Side-chain changes in a nanobody against a dinitrogenase iron-molybdenum cofactor biosynthesis domain-containing protein

The target, from an unclassified Planctomycetota organism: MNPNDGRRRIALPLTGGRLAEHFGRCEQFVIYQTDPERGSVGPCEMVAAPPHQPGMLPGWLAEKGVDVIIARGMGPRAVREFESRGIEVVVGATDDHANTIILSYLSGDLASGGNVCDH

The starting nanobody, numbered sequentially along the chain: QVQLVESGGGSVQAGGSLRLSCAASGSTVALHLLGWFRQAPGKEREGVAALDLLLDSTYYADSVKGRFTVSLDNAKNTVYLQMNSLKPEDTALYYCAASNEWRYGRRGPEDFQYWGQGTQVTVSA

Structure prediction before any mutation:
């Protein structure tokens, strides 16, 4: 249980320094520490993705304290896996640059839920 | 745990140019703000130029717009301040500053966590 302090840890999957086409085929994750009440972005971390990404990622990210994953798309089974571990899933990010995506999320321009990738 | 080292200061006649460099080392990948400040004797430290890496934007003090240009070389983790058409009023100790934290609307000295030791710029009439 997060005793909560209002802060949210938000992960984005990256390949080549850009948002990965698929969360399960990425080289790294960037994890931002944010404080929505203060409108602030704190330090971020870059972590290498584990070797066997599908099936491992929800638990692995949960162990890192991730509260939100933002991805270009995600299938419904993967969404359920993340949500079962308390990780909110946000899909539909169209920008490649992590900084732009995180600012869009914090401003409310990139809402959670809604579209689940059919592919 | 970011370290900043400025270089490139010196003496120049009015109308001349200098380029300041700020080499950053340590945990630099997480930086959100980079900037240049200056302080003349007996005056408060003031912002000169800044890069907001989260908004992808730049800021310049009105007194230096059109004369100074800030830039970043990511490969070298080095921030530059190109200073042209220098005036005696530009004489000051110039500091490089950085932050791994970002908030809306802030760009004063209190918004920066890491500071260099400063490099002196002296512009003679």

All structures and binding effects described here are computational predictions, with no experimental measurement behind them.

Introduce Glu101Phe and Arg103Gln into CDR3 of the starting nanobody, and the result is a predicted improvement in binding. Glu101 only grazes the target strand from Val41 to Pro43, whereas the phenylalanine rests against target Ser40. Gln103 keeps the arginine's contact with Ser40 and adds a hydrogen bond to the backbone of target Arg38, although binder Tyr104 loosens from target Gly39. A ring offers more packing surface, and a neutral amide may sit more easily near Arg38 than another positive charge does, but the effects cannot be separated. This design becomes the baseline on which further changes are made.

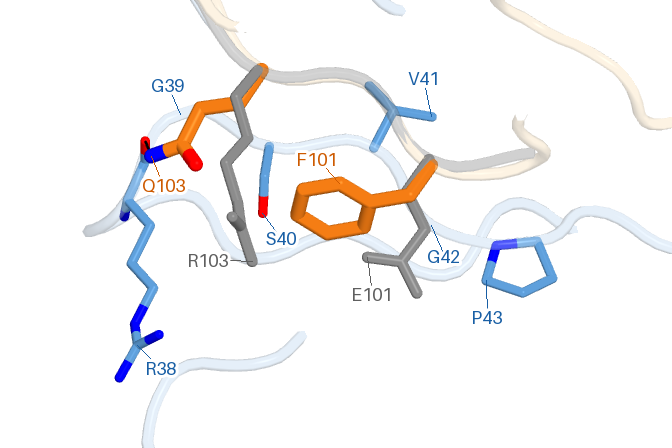
Arg103Gln and Glu101Phe beside target Arg38 to Pro43, with old side chains in gray, new ones in orange and target residues in blue. These views use one predicted model apiece and draw its polar contacts as dashes; only those that persist from model to model count as bonds in the text.

With Phe101Leu and Trp102Leu together, there is reason to expect much weaker binding. In the baseline, Trp102 of CDR3 forms a backbone-to-backbone hydrogen bond with target Val41 and packs against both that residue and Leu103 of a target helix. With leucines replacing both rings, the nanobody can no longer be placed reliably on the target. Lost aromatic surface is a plausible cause, though this design does not show which ring matters more. Both are retained.

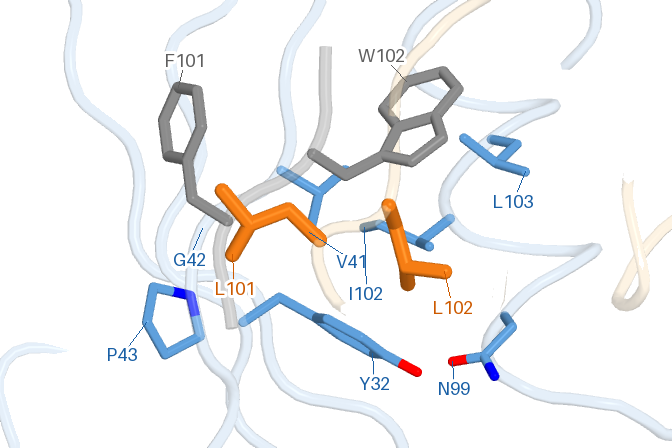
Trp102Leu and Phe101Leu, with target residues including Val41, Gly42, Pro43 and Leu103.

In the Leu54His variant, predicted recognition of the target is far poorer. Leu54, in CDR2, lies against target Val41, Asn99 and Leu103, where strand and helix come together. The histidine variant has no dependable bound structure. A rigid, polar ring is probably a poor match for this largely nonpolar patch, and the baseline keeps its leucine.

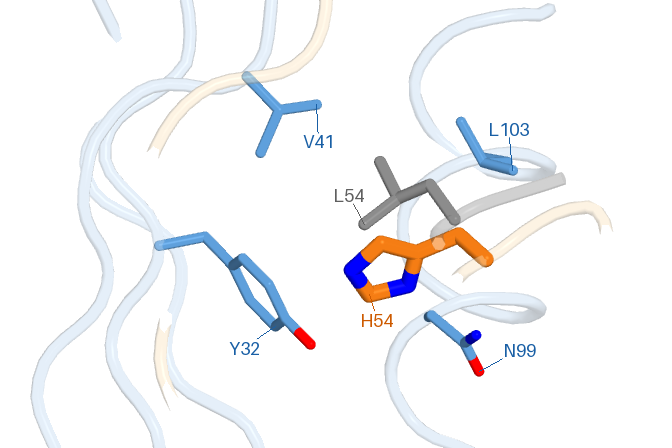
Leu54His laid onto the earlier design's pose, with target Tyr32, Val41, Asn99 and Leu103.

The Phe101Tyr variant's computed affinity appears about the same as that of the baseline. Tyrosine preserves the packing on target Ser40, hydrogen-bonds to it and also lies against Gly42. A new hydrogen bond need not bring a net gain, since the groups that form it must give up bonds to water, and that may be the case here. Phe101 stays.

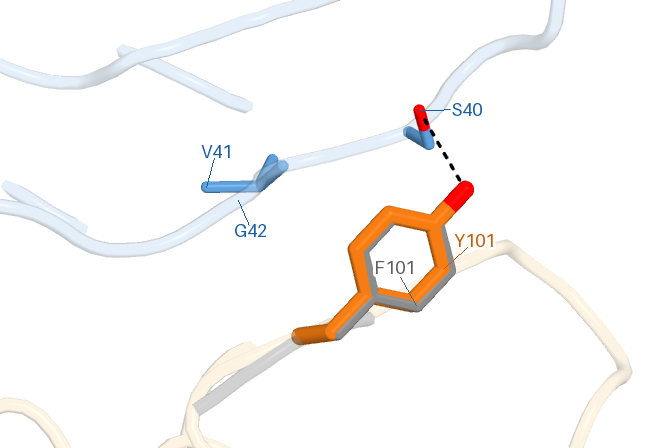
Phe101Tyr next to target Ser40, Val41 and Gly42.

Predicted affinity following Leu54Asn turns out far lower. Asparagine is close to leucine in size and branching, but it brings an amide to a position that faces the hydrocarbon side chains of target Val41 and Leu103. No convincing complex emerges, which suggests that a similar outline cannot stand in for nonpolar character. The change is dropped.

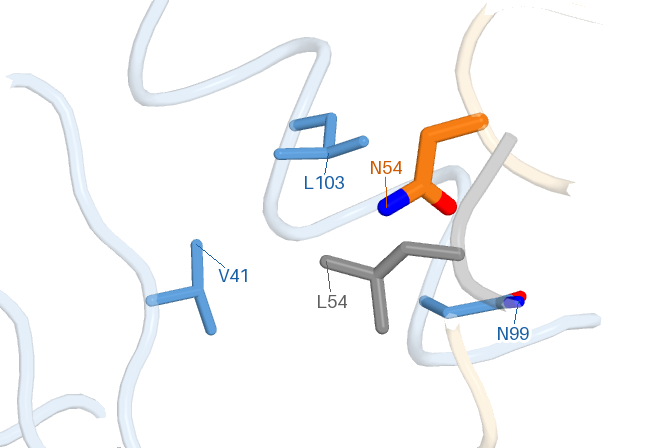
Leu54Asn with target Val41, Asn99 and Leu103.

For Leu54Val, the predicted binding outlook is strongly negative. Valine is nonpolar, yet it too leaves the nanobody without a well-defined placement. It is a carbon shorter than leucine and branches next to the backbone, so it may fail to span the distance to target Val41, Asn99 and Leu103. The position seems to need reach as well as hydrophobicity, and the baseline is unchanged.

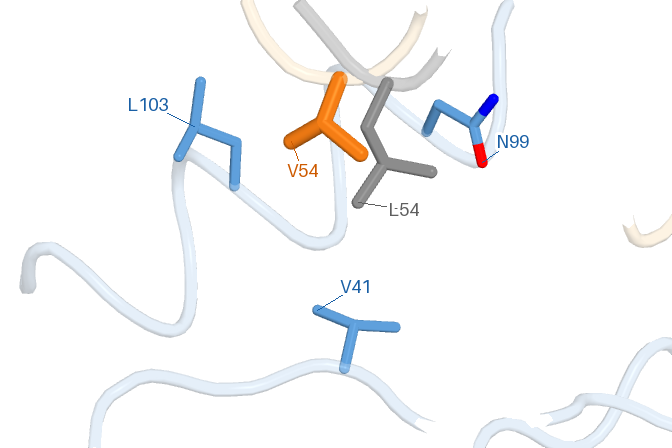
Leu54Val with target Val41, Asn99 and Leu103.

Introduce Leu54Met, and modelled binding improves. Methionine keeps the leucine's packing against target Val41, Asn99 and Leu103, and its backbone now makes a hydrogen bond to Asn99. Long, unbranched and flexible, it can plausibly fill the nonpolar patch while letting the loop settle against the helix. That reading also fits the losses with polar histidine and asparagine and with short valine. Met54 joins the baseline.

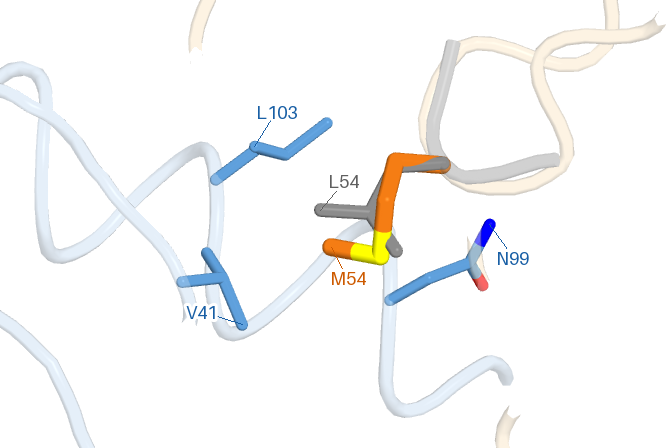
Leu54Met with target Val41, Asn99 and Leu103.

Combining Leu55Ala in CDR2 with Asn100His in CDR3 is expected to weaken binding greatly. In the baseline, Leu55 only brushes target Leu103, while Asn100 sits against target Pro43. The variant yields no trustworthy bound arrangement. Histidine may be too bulky beside the proline, or alanine may leave CDR2 poorly supported, and the pair does not distinguish these possibilities. Neither change is kept.

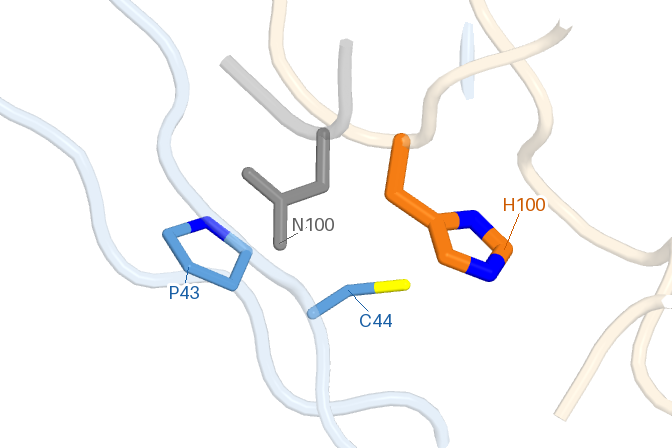
Asn100His near target Pro43 and Cys44.

In the variant with His32Phe and Phe101Glu, predicted recognition is essentially intact. His32, in CDR1, packs on target Val41 and hydrogen-bonds to the backbone of Gly42. Phenylalanine cannot make that bond, but it spreads over target Tyr32, Val41, Cys44 and Asn99. Meanwhile, position 101 trades Ser40 and Gly42 for Pro43, and binder Met54 loses contact with Val41. Gains and losses may cancel, so neither change can be called neutral alone. The baseline stands.

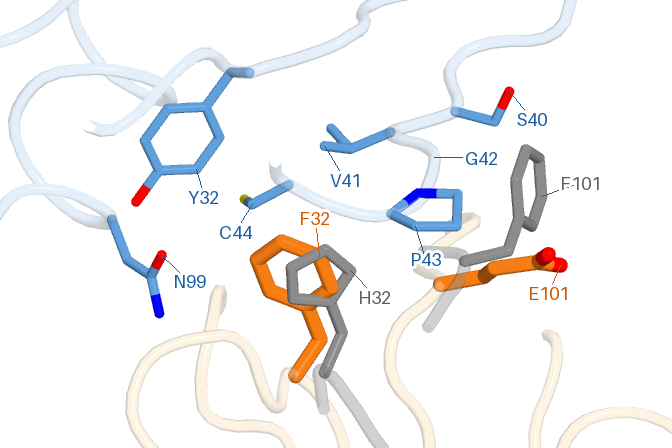
His32Phe and Phe101Glu, with target Tyr32, Ser40 to Cys44 and Asn99.

With Leu53Lys and Tyr104Thr, computed affinity seems to match that of the baseline. Position 53 of CDR2 hydrogen-bonds to target Asn99 through its backbone, which lysine supplies as well as leucine does. At position 104 of CDR3, threonine only skims target Gly39, as tyrosine does at this stage. The tolerance probably reflects how little either side chain engages the target, and the changes are not adopted.

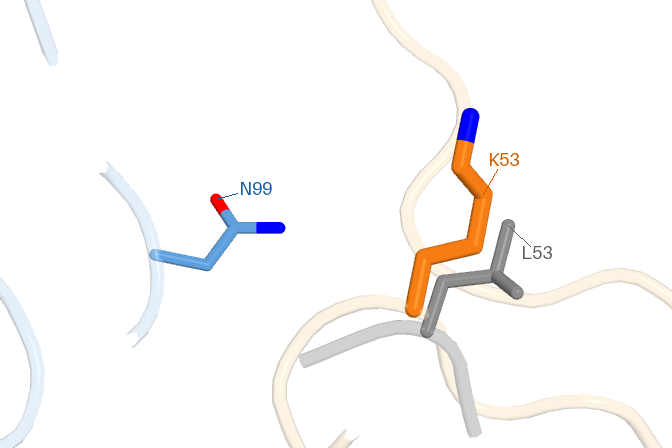
Leu53Lys beside target Asn99.

Affinity following Ala30Glu and Gln103Glu is predicted to be lower. Glu103 keeps the packing on target Ser40 and exchanges the hydrogen bond to the Arg38 backbone for a salt bridge with its side chain. However, binder Arg106 now lies near Arg38 too, bringing like charges together. In CDR1, Glu30 makes only marginal contact with target Pro43 and Cys44, little more than alanine does. Repulsion, or the cost of stripping water from the carboxylates, may outweigh the salt bridge. Both changes are set aside.

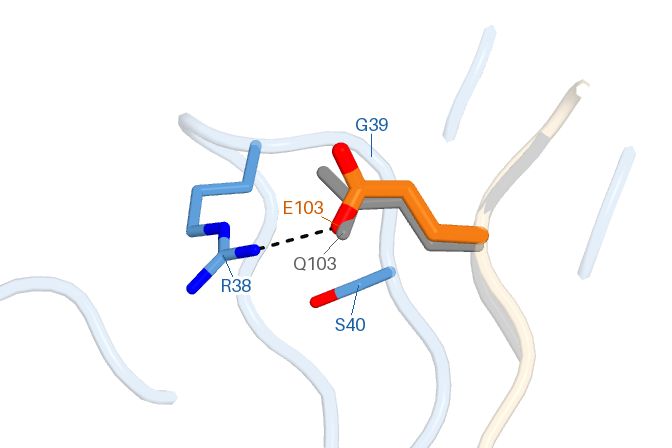
Gln103Glu with target Arg38, Gly39 and Ser40.

For Leu55Gln together with Asn100Ser, the predicted outlook is positive. The altered residues keep much the same contacts, with Gln55 at the fringe of target Leu103 and Ser100 against Pro43. The differences appear in their neighbors: Met54 gains packing on target Tyr32 and Ile102, and Phe101 shifts from Ser40 toward Pro43. A smaller residue at 100 and a polar one at the interface edge may let the loops seat better, though neither can be credited alone. Both enter the baseline.

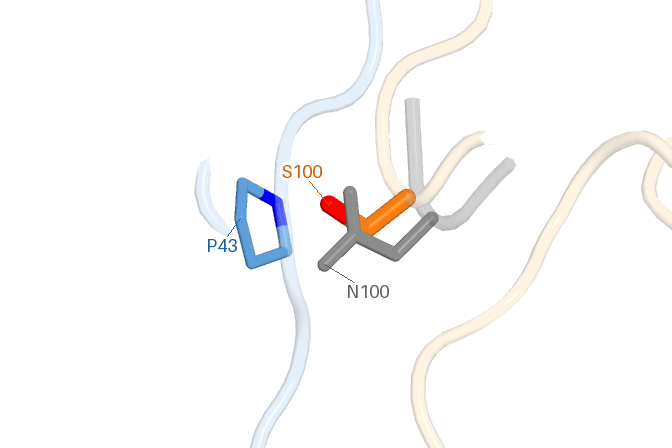
Asn100Ser beside target Pro43.

Introduce Phe101Met, and predicted binding declines. Methionine covers target Gly42 and Pro43, as phenylalanine does, but contacts suffer elsewhere. Met54 parts from target Tyr32, and the backbone hydrogen bond that Tyr104 by now makes with target Gly39 disappears. A flat, rigid ring may steady the docked loop better than a flexible chain, consistent with the tolerance of tyrosine here. Phe101 is retained.

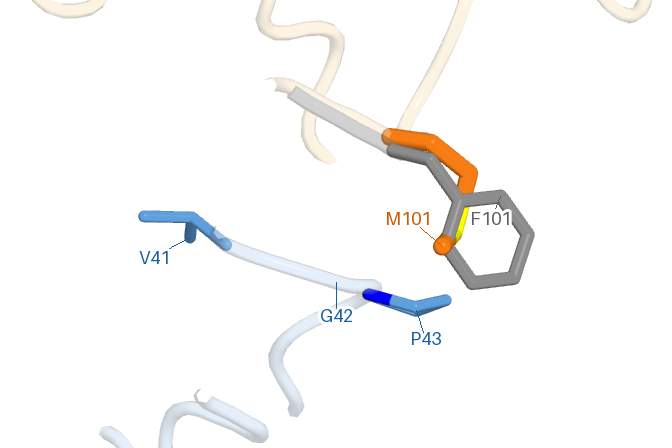
Phe101Met along target Val41, Gly42 and Pro43.

There is reason to expect that Trp102Leu, on its own, makes binding much weaker. As in the earlier design containing it, no reliable complex is obtained, so this change suffices even with Phe101 present. Leucine could in principle make the same backbone bond to target Val41. The likely deficit is the broad indole ring, which lies against Val41 and Leu103 and may hold that backbone in register. Trp102 stays.

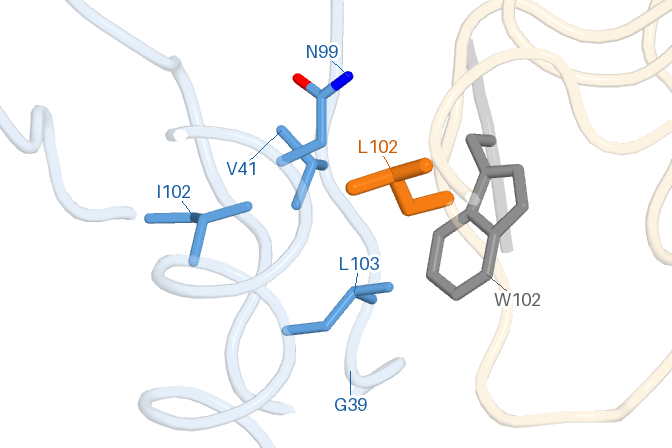
Trp102Leu among target Gly39, Val41, Asn99, Ile102 and Leu103.

In the variant carrying Ser100Asp and Phe101Leu, modelled recognition is poorer. Asp100 still meets target Pro43, and Leu101 still covers Gly42 and Pro43. Binder Asp56 even gains a hydrogen bond to target Asn99, but Met54 loses target Ile102 and Tyr104 loses its backbone bond to Gly39. That last loss echoes Phe101Met and may again reflect the missing ring, although a charge against proline could also be costly. The pair is discarded.

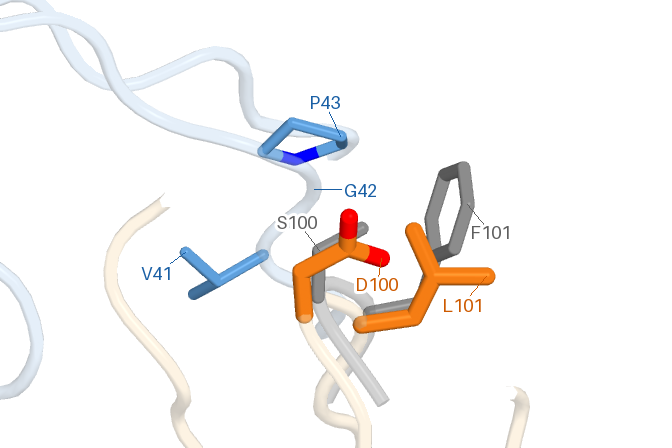
Phe101Leu and Ser100Asp along target Val41, Gly42 and Pro43.

With Val29Leu and Tyr104Leu, predicted affinity is seemingly level with the baseline. Leu29 in CDR1 comes near target Met46 as well as Cys44, but makes only glancing contact. Leu104 gives up the tyrosine's packing and backbone bond with Gly39 and finds no lasting partner. The contacts do not explain why this costs so little, but they caution against attributing the earlier declines to the Gly39 bond alone. Neither change is carried forward.

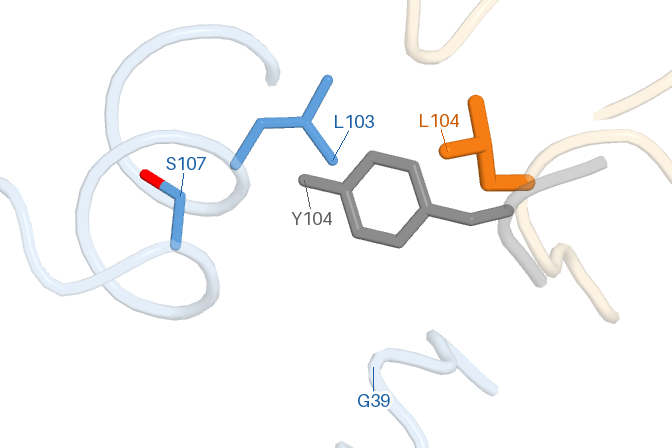
Tyr104Leu with target Gly39, Leu103 and Ser107.

Computed affinity following Ala30Thr turns out higher. Alanine scarcely reaches target Cys44, while threonine packs against it, probably because its small branched side chain closes the gap without adding charge. Phe101 also regains Ser40 while leaving Gly42, and Met54 loses its Ile102 contact and its backbone bond to Asn99. Those contacts of Met54 therefore seem less essential than its core packing. Thr30 is kept.

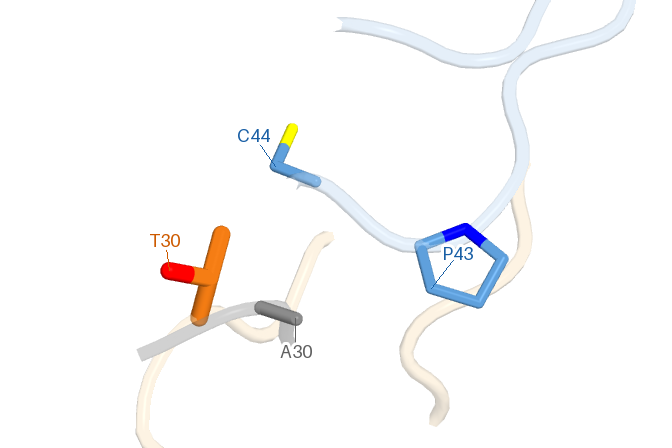
Ala30Thr next to target Pro43 and Cys44.

This design is the best of the series. It carries Ala30Thr, Leu54Met, Leu55Gln, Asn100Ser, Glu101Phe and Arg103Gln, has a confidently modelled interface, and is predicted to bind far better than the starting nanobody.

Its sequence: QVQLVESGGGSVQAGGSLRLSCAASGSTVTLHLLGWFRQAPGKEREGVAALDLMQDSTYYADSVKGRFTVSLDNAKNTVYLQMNSLKPEDTALYYCAASSFWQYGRRGPEDFQYWGQGTQVTVSA

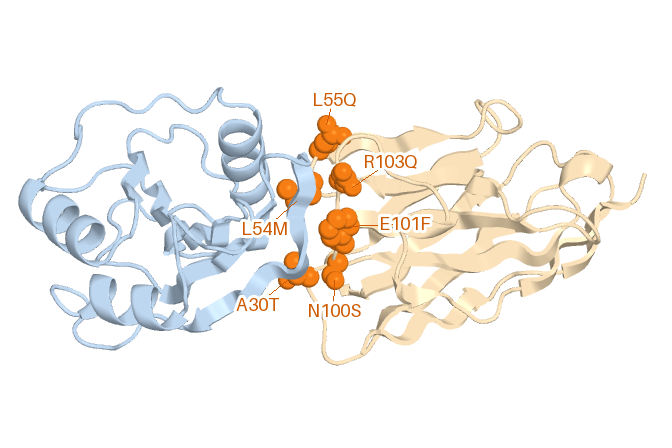
The whole final complex, with the target in pale blue, the binder in pale orange and side chains that differ from the start as orange spheres.

The predictions favor a binder that follows the target segment from Arg38 to Cys44 and covers the nonpolar patch where Val41 meets the helix bearing Asn99 and Leu103. Binder positions 54 and 102 carry this interface. Position 54 calls for a nonpolar side chain with enough reach, methionine ahead of leucine, and position 102 for the large ring of tryptophan. Around them, binder His32, Leu53, Trp102, Gln103 and Tyr104 supply hydrogen bonds, each involving the backbone of one or both partners.

At the margins, the favored binder residues are threonine at 30 against target Cys44, an aromatic ring at 101 along the strand, a neutral amide at 103 near target Arg38, and serine at 100 paired with glutamine at 55. Positions 29, 53 and 104 appear more permissive in the combinations tried. The predictions argue against polar or short side chains at 54, leucine at 102 and methionine at 101, and against the pairings Leu55Ala with Asn100His, Ala30Glu with Gln103Glu, and Ser100Asp with Phe101Leu. On this surface, they reward close nonpolar fit more consistently than an added hydrogen bond or salt bridge.